How does a small protein grip a surface that is part greasy and part charged? The site considered here, on a bacterial pyridoxamine 5'-phosphate oxidase family protein, is built from strands, loops and a bit of helix, with tyrosines and an isoleucine lying close to acidic side chains. A binder has to cover the nonpolar patches without leaving polar groups stranded away from water.

The target sequence: MMNLENYFTETKGTGIIASANREGEVNTAIFSRPHIAADGTMVFIMGDNRTHANLQANPHASFLFMEAAPGYRGSRFYLTKIAEEENDELVRELCRRCKEVNNPDSMRKRYVVYFYINKQLPLIGTEE

The starting design, a 63-residue minibinder: QSSSSIILPINYSGKSFEEIAEILVEQLRRARREGIEVDPPILRAARFHAKDGNPELEKVLKE

Structure prediction before any mutation:
């Protein structure tokens, strides 16, 4: 059946990452649909933003994805950052599929951030 | 759980970066001891933590 990489490639929607600093102050931000690497990690491209700063001290995050269809369809993902890299070629390759809000000629740093998926739950419904 | 090379019984929730690194060392050594392949995301994490200056992980990765 459809795997997560195909799901995010084919399904439009709104994605929100929640992160927190060391003290537990929460931030939410909108992100483009992630990529799923061959090793199964969920991958986001991030600039120098509050989300990235939070993740330097606290590797845990939540990703809420709401499909652009009626009925509150989508998923919640419990994530832990396990790796990141600065890799301009990979950023350009990944962004080629989706036009990101980031300026392609931006002088801003961009990070490829890898998350382990601890758990996936439906957007609405069971906690298990 | 997947049986062969996928050994992720560990929820990383609530773990610090240092605690995650300790878990990675344990999993790499367990895999070697038990003769099983290491799950790919564990390898990515281990390489990242080793590059970030974790000498124990650097050593285990070369074994």
């Amino acid at each position: 059946m459809m795997n997560l990489e195909n799901y995010f490639t084919e399904t439009k929607g709104t994605g929100i990452i929640a992160s927190a600093n060391r003290e537990g102050e929460v931030n939410t931000a909108i992100f483009s649909r992630p990529h799923i690497a061959a090793d199964g990690t969920m991958v986001f491209i991030m600039g120098d933003n509050r989300t990235h700063a939070n993740l330097q001290a606290n590797p845990h995050a939540s990703f809420l994805f709401m499909e652009a269809a009626p009925g509150y369809r989508g998923s919640r993902f419990y994530l832990t950052k396990i790796a990141e890299e600065e890799n301009d070629e990979l950023v350009r390759e990944l962004c080629r599929r989706c036009k990101e809000v980031n300026n392609p000629d931006s002088m801003r740093k961009r990070y490829v951030v890898y998350f382990y998926i601890n758990k996936q739950l439906p957007l609405i419904g069971t906690e298990e | 759980q997947s049986s062969s090379s996928i050994i992720l019984p560990i929820n990383y929730s609530g773990k610090s970066f240092e605690e995650i690194a300790e878990i990675l060392v344990e999993q790499l050594r367990r895999a070697r001891r038990e003769g099983i392949e290491v799950d790919p995301p564990i390898l990515r994490a281990a390489r990242f933590h080793a590059k970030d200056g974790n000498p124990e992980l650097e050593k285990v990765l070369k074994e």

Every structure and binding effect described here was predicted by computation, and none was measured.

In the starting model, the binder's second helix laid P40, P41, R44, A45 and F48 across the target's D39, I82, A83, E84 and Y114. A binder loop carrying L8, N11, Y12 and K15 reached the target's H60, T80, Y116 and N118, while F17, on the first helix, met the target's P59. This design served as the current lead until a mutant outranked it.

Introduced into the current lead, F48K produced a predicted loss in binding. The phenylalanine had rested against the target's A83 and E84, and with lysine there the binder had no reliable placement. A positive charge near a glutamate looks attractive, but it probably could not replace the broad face of a ring.

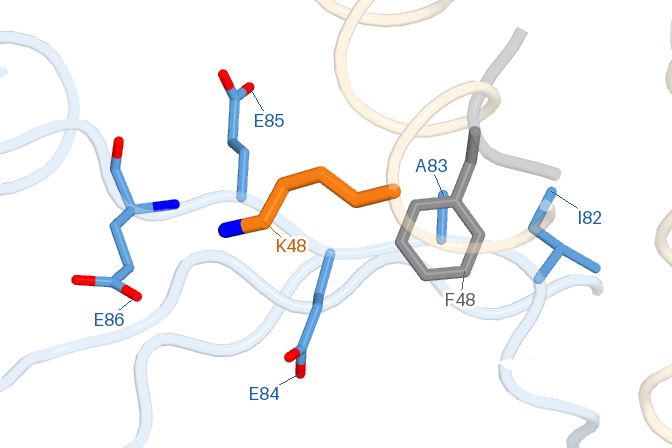
F48K near the target's A83 and E84, with the old side chain gray, the new one orange and target residues blue. The close-ups each come from a single predicted structure, whose polar contacts are dashed; the text goes by what most predictions agree on, which may be fewer bonds.

The binder with R44Y and F48M was a weaker predicted hit than the current lead. R44 had formed a salt bridge with the target's D39, leaned on A83 and Y114, and hydrogen-bonded to Y114. Tyrosine cannot supply that charge, and methionine removed the ring at 48. The modelled complex became uncertain, and either substitution could have been responsible.

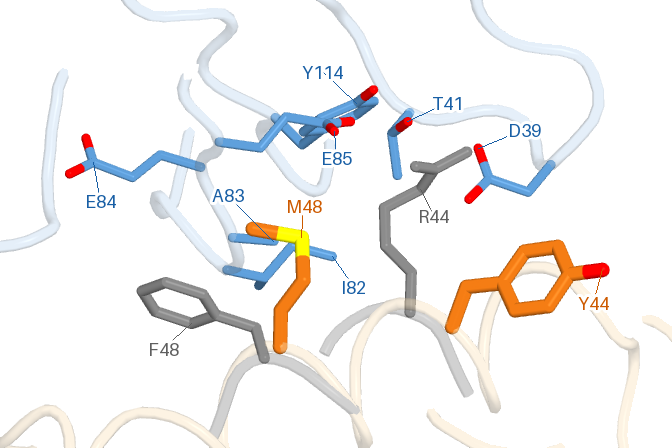
R44Y and F48M laid onto the current lead's pose, near the target's D39, A83, E84 and Y114.

With F17M, the computed affinity stayed about where it was. Methionine touched the target's P59 just as phenylalanine had, suggesting that this contact did not require an aromatic ring.

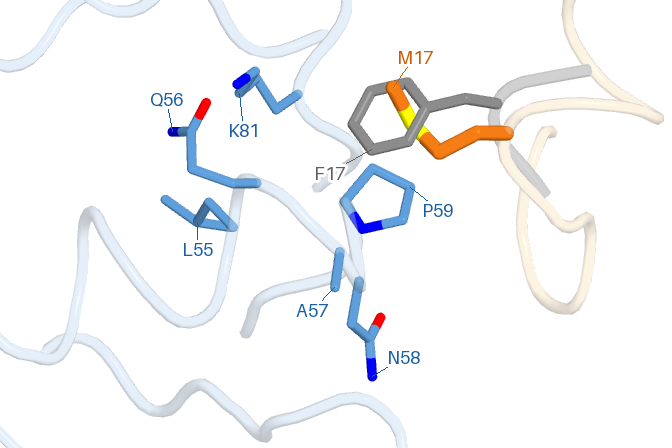
F17M beside the target's P59 and the stretch from L55 to N58.

The K15H and P41D mutant, set against the current lead, was a weaker binder in the prediction. K15 had made a backbone hydrogen bond with the target's H60, and P41 had sat against the target's D39. The mutant had no well-defined binding position. Repulsion between the new aspartate and D39 is plausible, although the effect of K15H cannot be separated out.

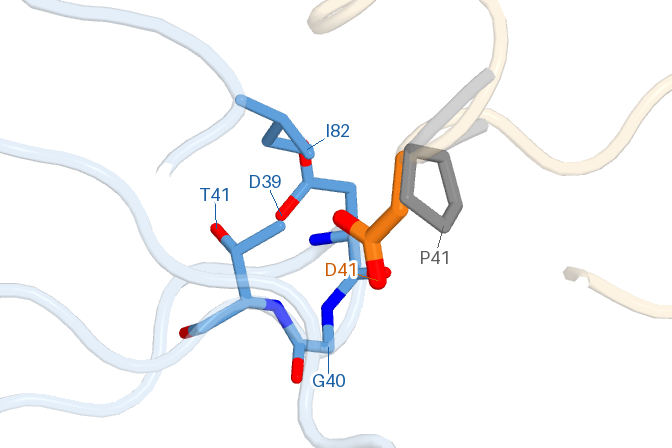
P41D laid onto the current lead's pose, near the target's D39 and T41.

F17L produced no net change in predicted binding. Leucine also kept the contact with the target's P59, so nonpolar side chains of quite different shapes seemed to serve about equally well.

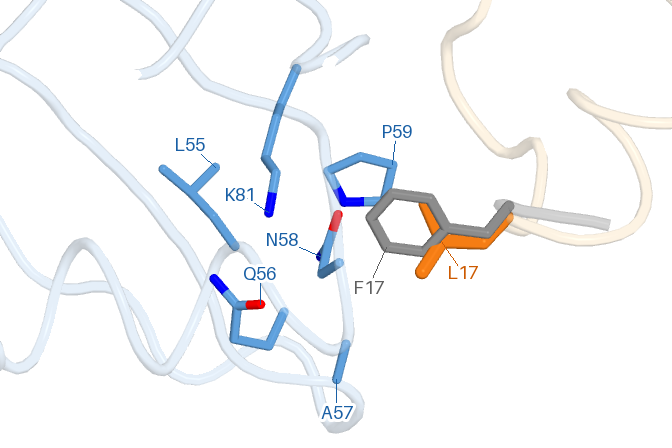
F17L with the target's L55, Q56 and P59.

The binder carrying K15Q and H49V came out as a weaker hit in the model. H49, on the second helix, had only grazed the target's I82, while K15 had its backbone bond to H60. The mutant could not be placed with confidence. Those contacts do not explain why, since a backbone bond need not depend on the side chain, though valine may suit a helix less well.

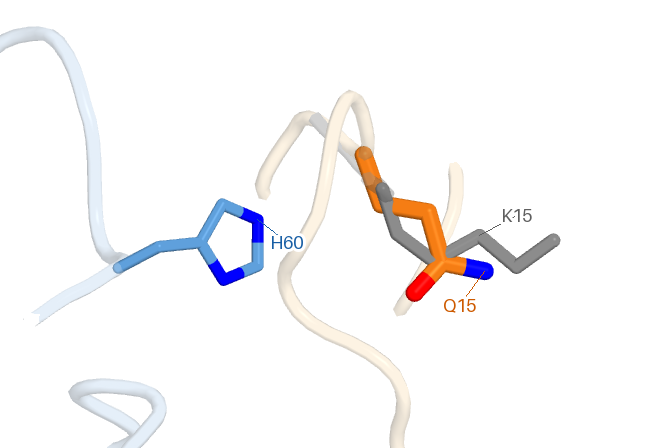
K15Q laid onto the current lead's pose, beside the target's H60.

With A45K, the expected affinity fell. The binder's alanine had sat against the target's I82, and lysine left no convincing bound arrangement. A long, charged side chain was probably hard to fit where a methyl group had met a nonpolar surface.

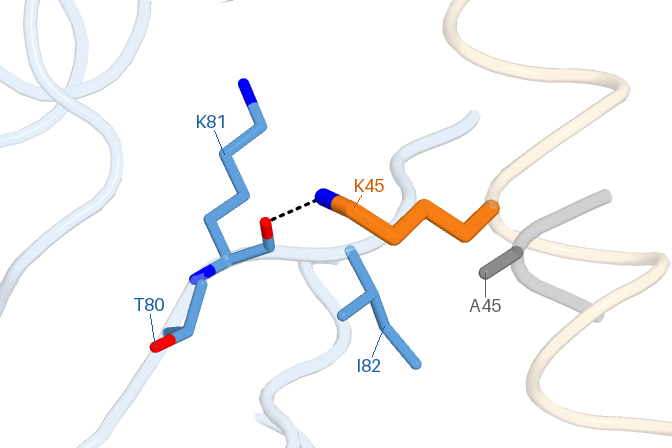
A45K near the target's T80, K81 and I82.

The F48R mutant was predicted to be a weaker binder than the current lead. It gave up the ring that covered the target's A83 and E84, and its position on the target became doubtful. As with lysine, a possible pairing with E84 apparently did not make up for the lost packing.

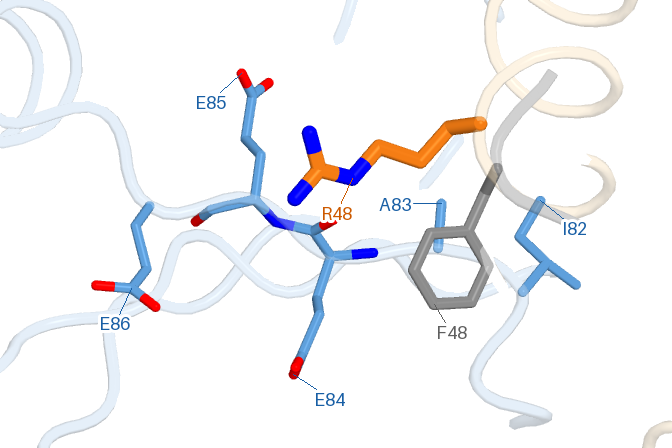
F48R laid onto the current lead's pose, near the target's A83, E84 and E85.

Introduced into the current lead, A45L brought a loss in modelled binding. Leucine is a natural chemical partner for the target's I82, yet no dependable complex emerged. Since charged and nonpolar replacements both did worse than alanine, the likely constraint at 45 was space.

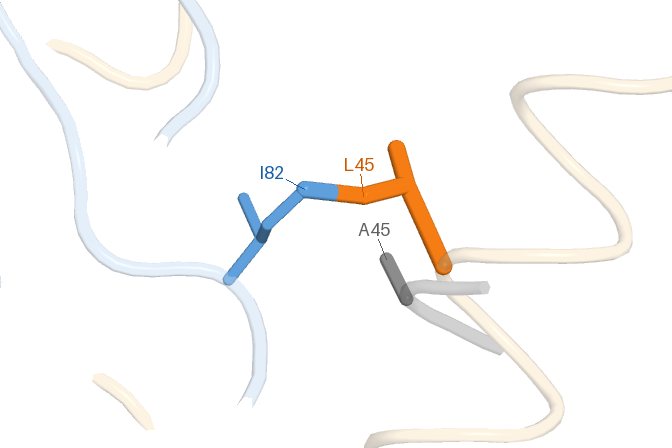
A45L next to the target's I82.

The binder with R44Y and F48Y was a weaker predicted hit, again without a settled placement. This time position 48 kept a ring to offer the target's A83 and E84, but position 44 still gave up its salt bridge to D39. That casts suspicion on R44Y without clearing the extra hydroxyl at 48.

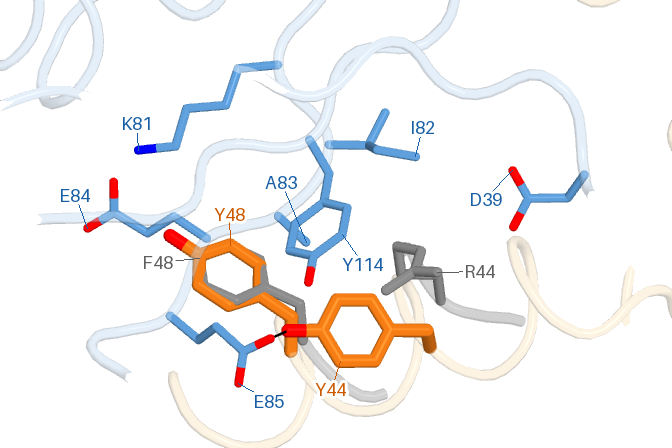
R44Y and F48Y among the target's D39, I82, A83, E84 and Y114.

With R44W, the computed affinity dropped. Tryptophan might in principle pack against the target's A83 and Y114, but it cannot pair with D39 as arginine did, and the model gave no trustworthy complex. Every mutant with an aromatic at 44 had done worse, consistent with a need for arginine's charge or its slender reach.

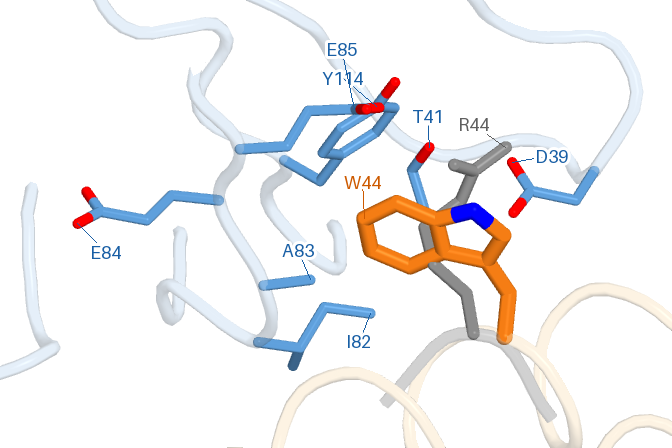
R44W laid onto the current lead's pose, near the target's D39, A83 and Y114.

The F17H and P41T mutant was predicted to be a far stronger binder, and it became the current lead. H17 kept the contact with the target's P59 and added hydrogen bonding to the backbone of L55 and Q56, something the side chains of phenylalanine, methionine and leucine could not offer. Backbone carbonyls near the end of a helix are often free to accept such bonds. Meanwhile, the binder's new T41 still touched the target's D39 and also reached Y116. Both changes look useful, but neither was tried alone, so the gain belongs to the pair.

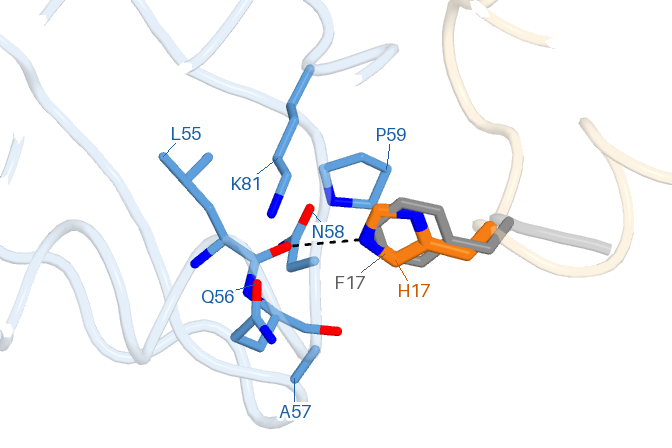
F17H with the target's L55, Q56 and P59.

Added to this new lead, F48W produced a gain in predicted binding and was carried forward. Where phenylalanine had covered the target's A83 and E84, tryptophan extended over K81 and I82 as well. Together with the lysine and arginine results, this suggests that the strand rewarded a wide, flat surface more than a complementary charge.

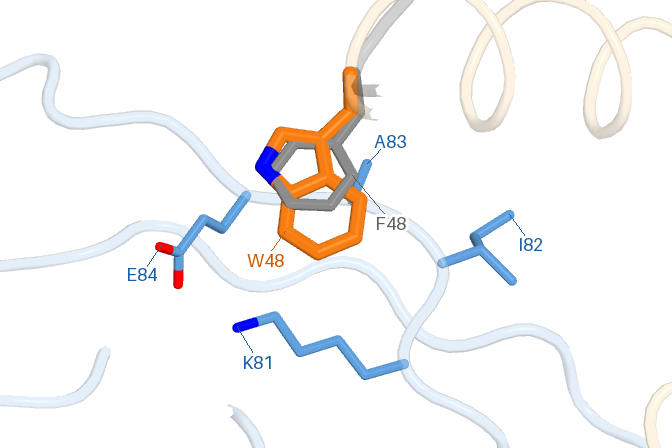
F48W against the target's K81, I82, A83 and E84.

The binder with E63Q was a comparable hit in the prediction, and the current lead stood. Neither glutamate nor glutamine at the binder's C-terminus made a lasting contact with the target, so removing that charge presumably changed little at the interface.

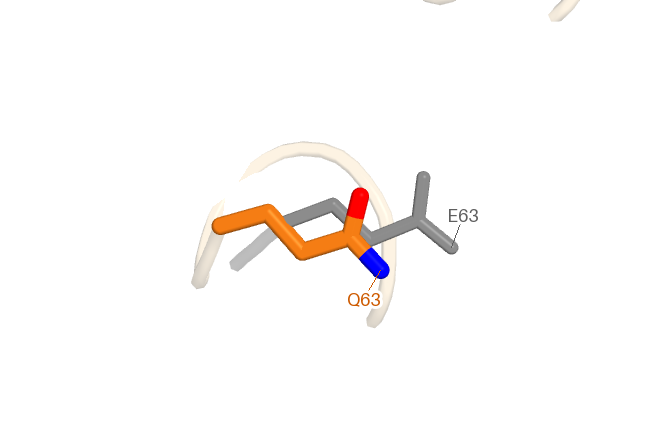
E63Q, with no target residue close enough to be drawn.

With D52E, the modelled affinity rose, and the substitution was kept. Position 52, on the binder's second helix, had no persistent target contact before or after. The differences appeared in the binder's loop, where N11 regained contact with the target's N118 and Y12 gained a backbone hydrogen bond to it. Glutamate generally suits a helix better than aspartate and may have steadied the binder, but the contacts do not show how that would reach the loop.

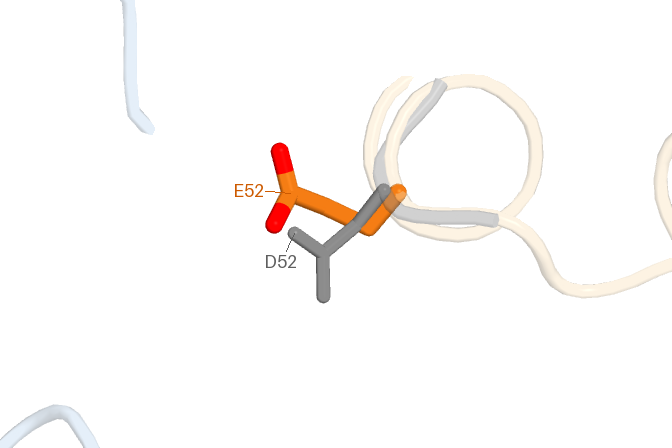
D52E, with no target residue near enough to appear.

The I6F mutant, set against the current lead, was an equivalent binder by prediction and was not kept. Neither side chain at this loop position engaged the target consistently, but other contacts shifted. The binder's I10 picked up the target's Y116 and I20 picked up P59, while P9 lost Y116 and both N11 and Y12 let go of N118. These gains and losses may have roughly cancelled.

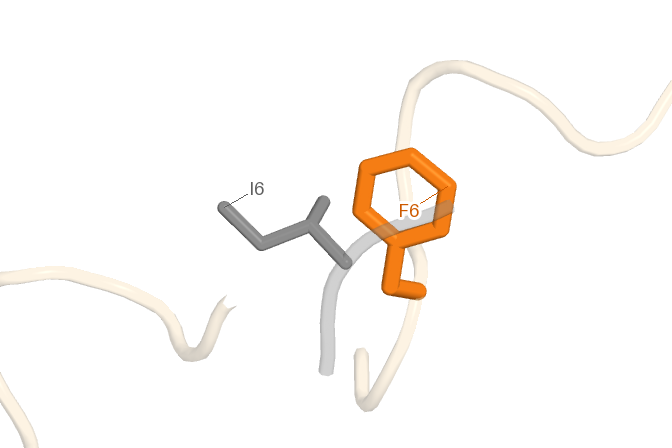
I6F, with no target residue within drawing range.

S13A produced no net change in computed binding, leaving the current lead in place. The binder's serine had only brushed the target's H60, T80 and N118, and alanine brushed just H60. N11 also lost its contact with N118, which suggests that these light touches contributed little.

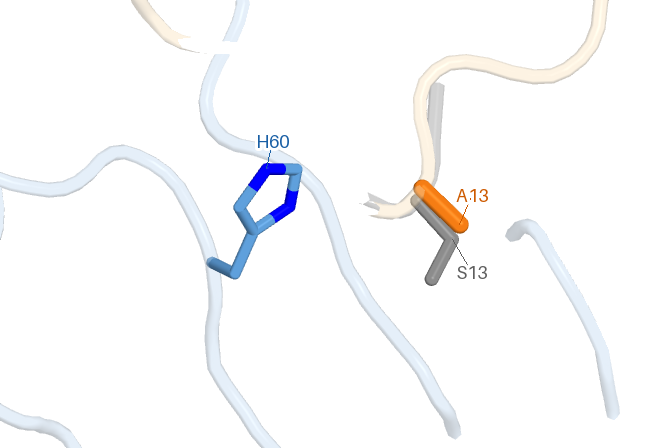
S13A near the target's H60.

The best design overall combined F17H, P41T, F48W and D52E. It was predicted to bind far better than the starting design, with a confidently modelled interface.

Its sequence: QSSSSIILPINYSGKSHEEIAEILVEQLRRARREGIEVDPTILRAARWHAKEGNPELEKVLKE

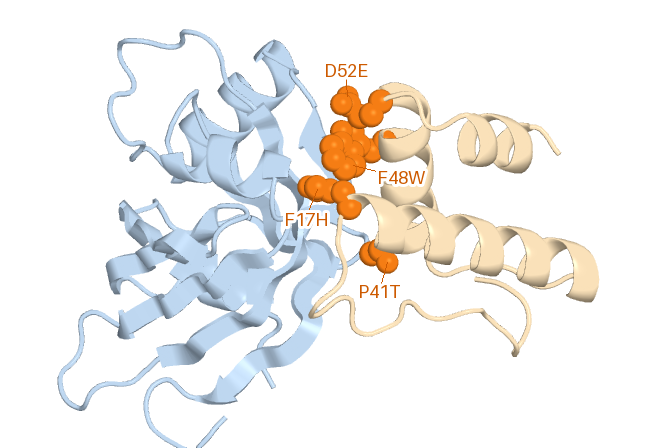
The final complex, with the target pale blue, the binder pale orange and the side chains that differ from the start as orange spheres.

For this target, the predictions favor a binder helix with arginine at 44 to pair with the target's D39, a small residue such as alanine at 45 against I82, and tryptophan at 48 spread across K81 to E84. They also favor histidine at 17, resting on the target's P59 and hydrogen-bonding to the L55 backbone, together with threonine at 41 against the target's D39, T41 and Y116. Glutamate was preferred to aspartate at 52, away from the contact surface. The binder's loop completed the modelled interface, with Y12 against the target's T80, I82 and Y116 and backbone hydrogen bonds from Y12 to N118 and from K15 to H60.

The predictions argue against aromatics at 44, bulk at 45 and positive charge at 48. Aspartate at 41 and replacements for K15 deserve caution too, although they fared worse only as parts of double mutants.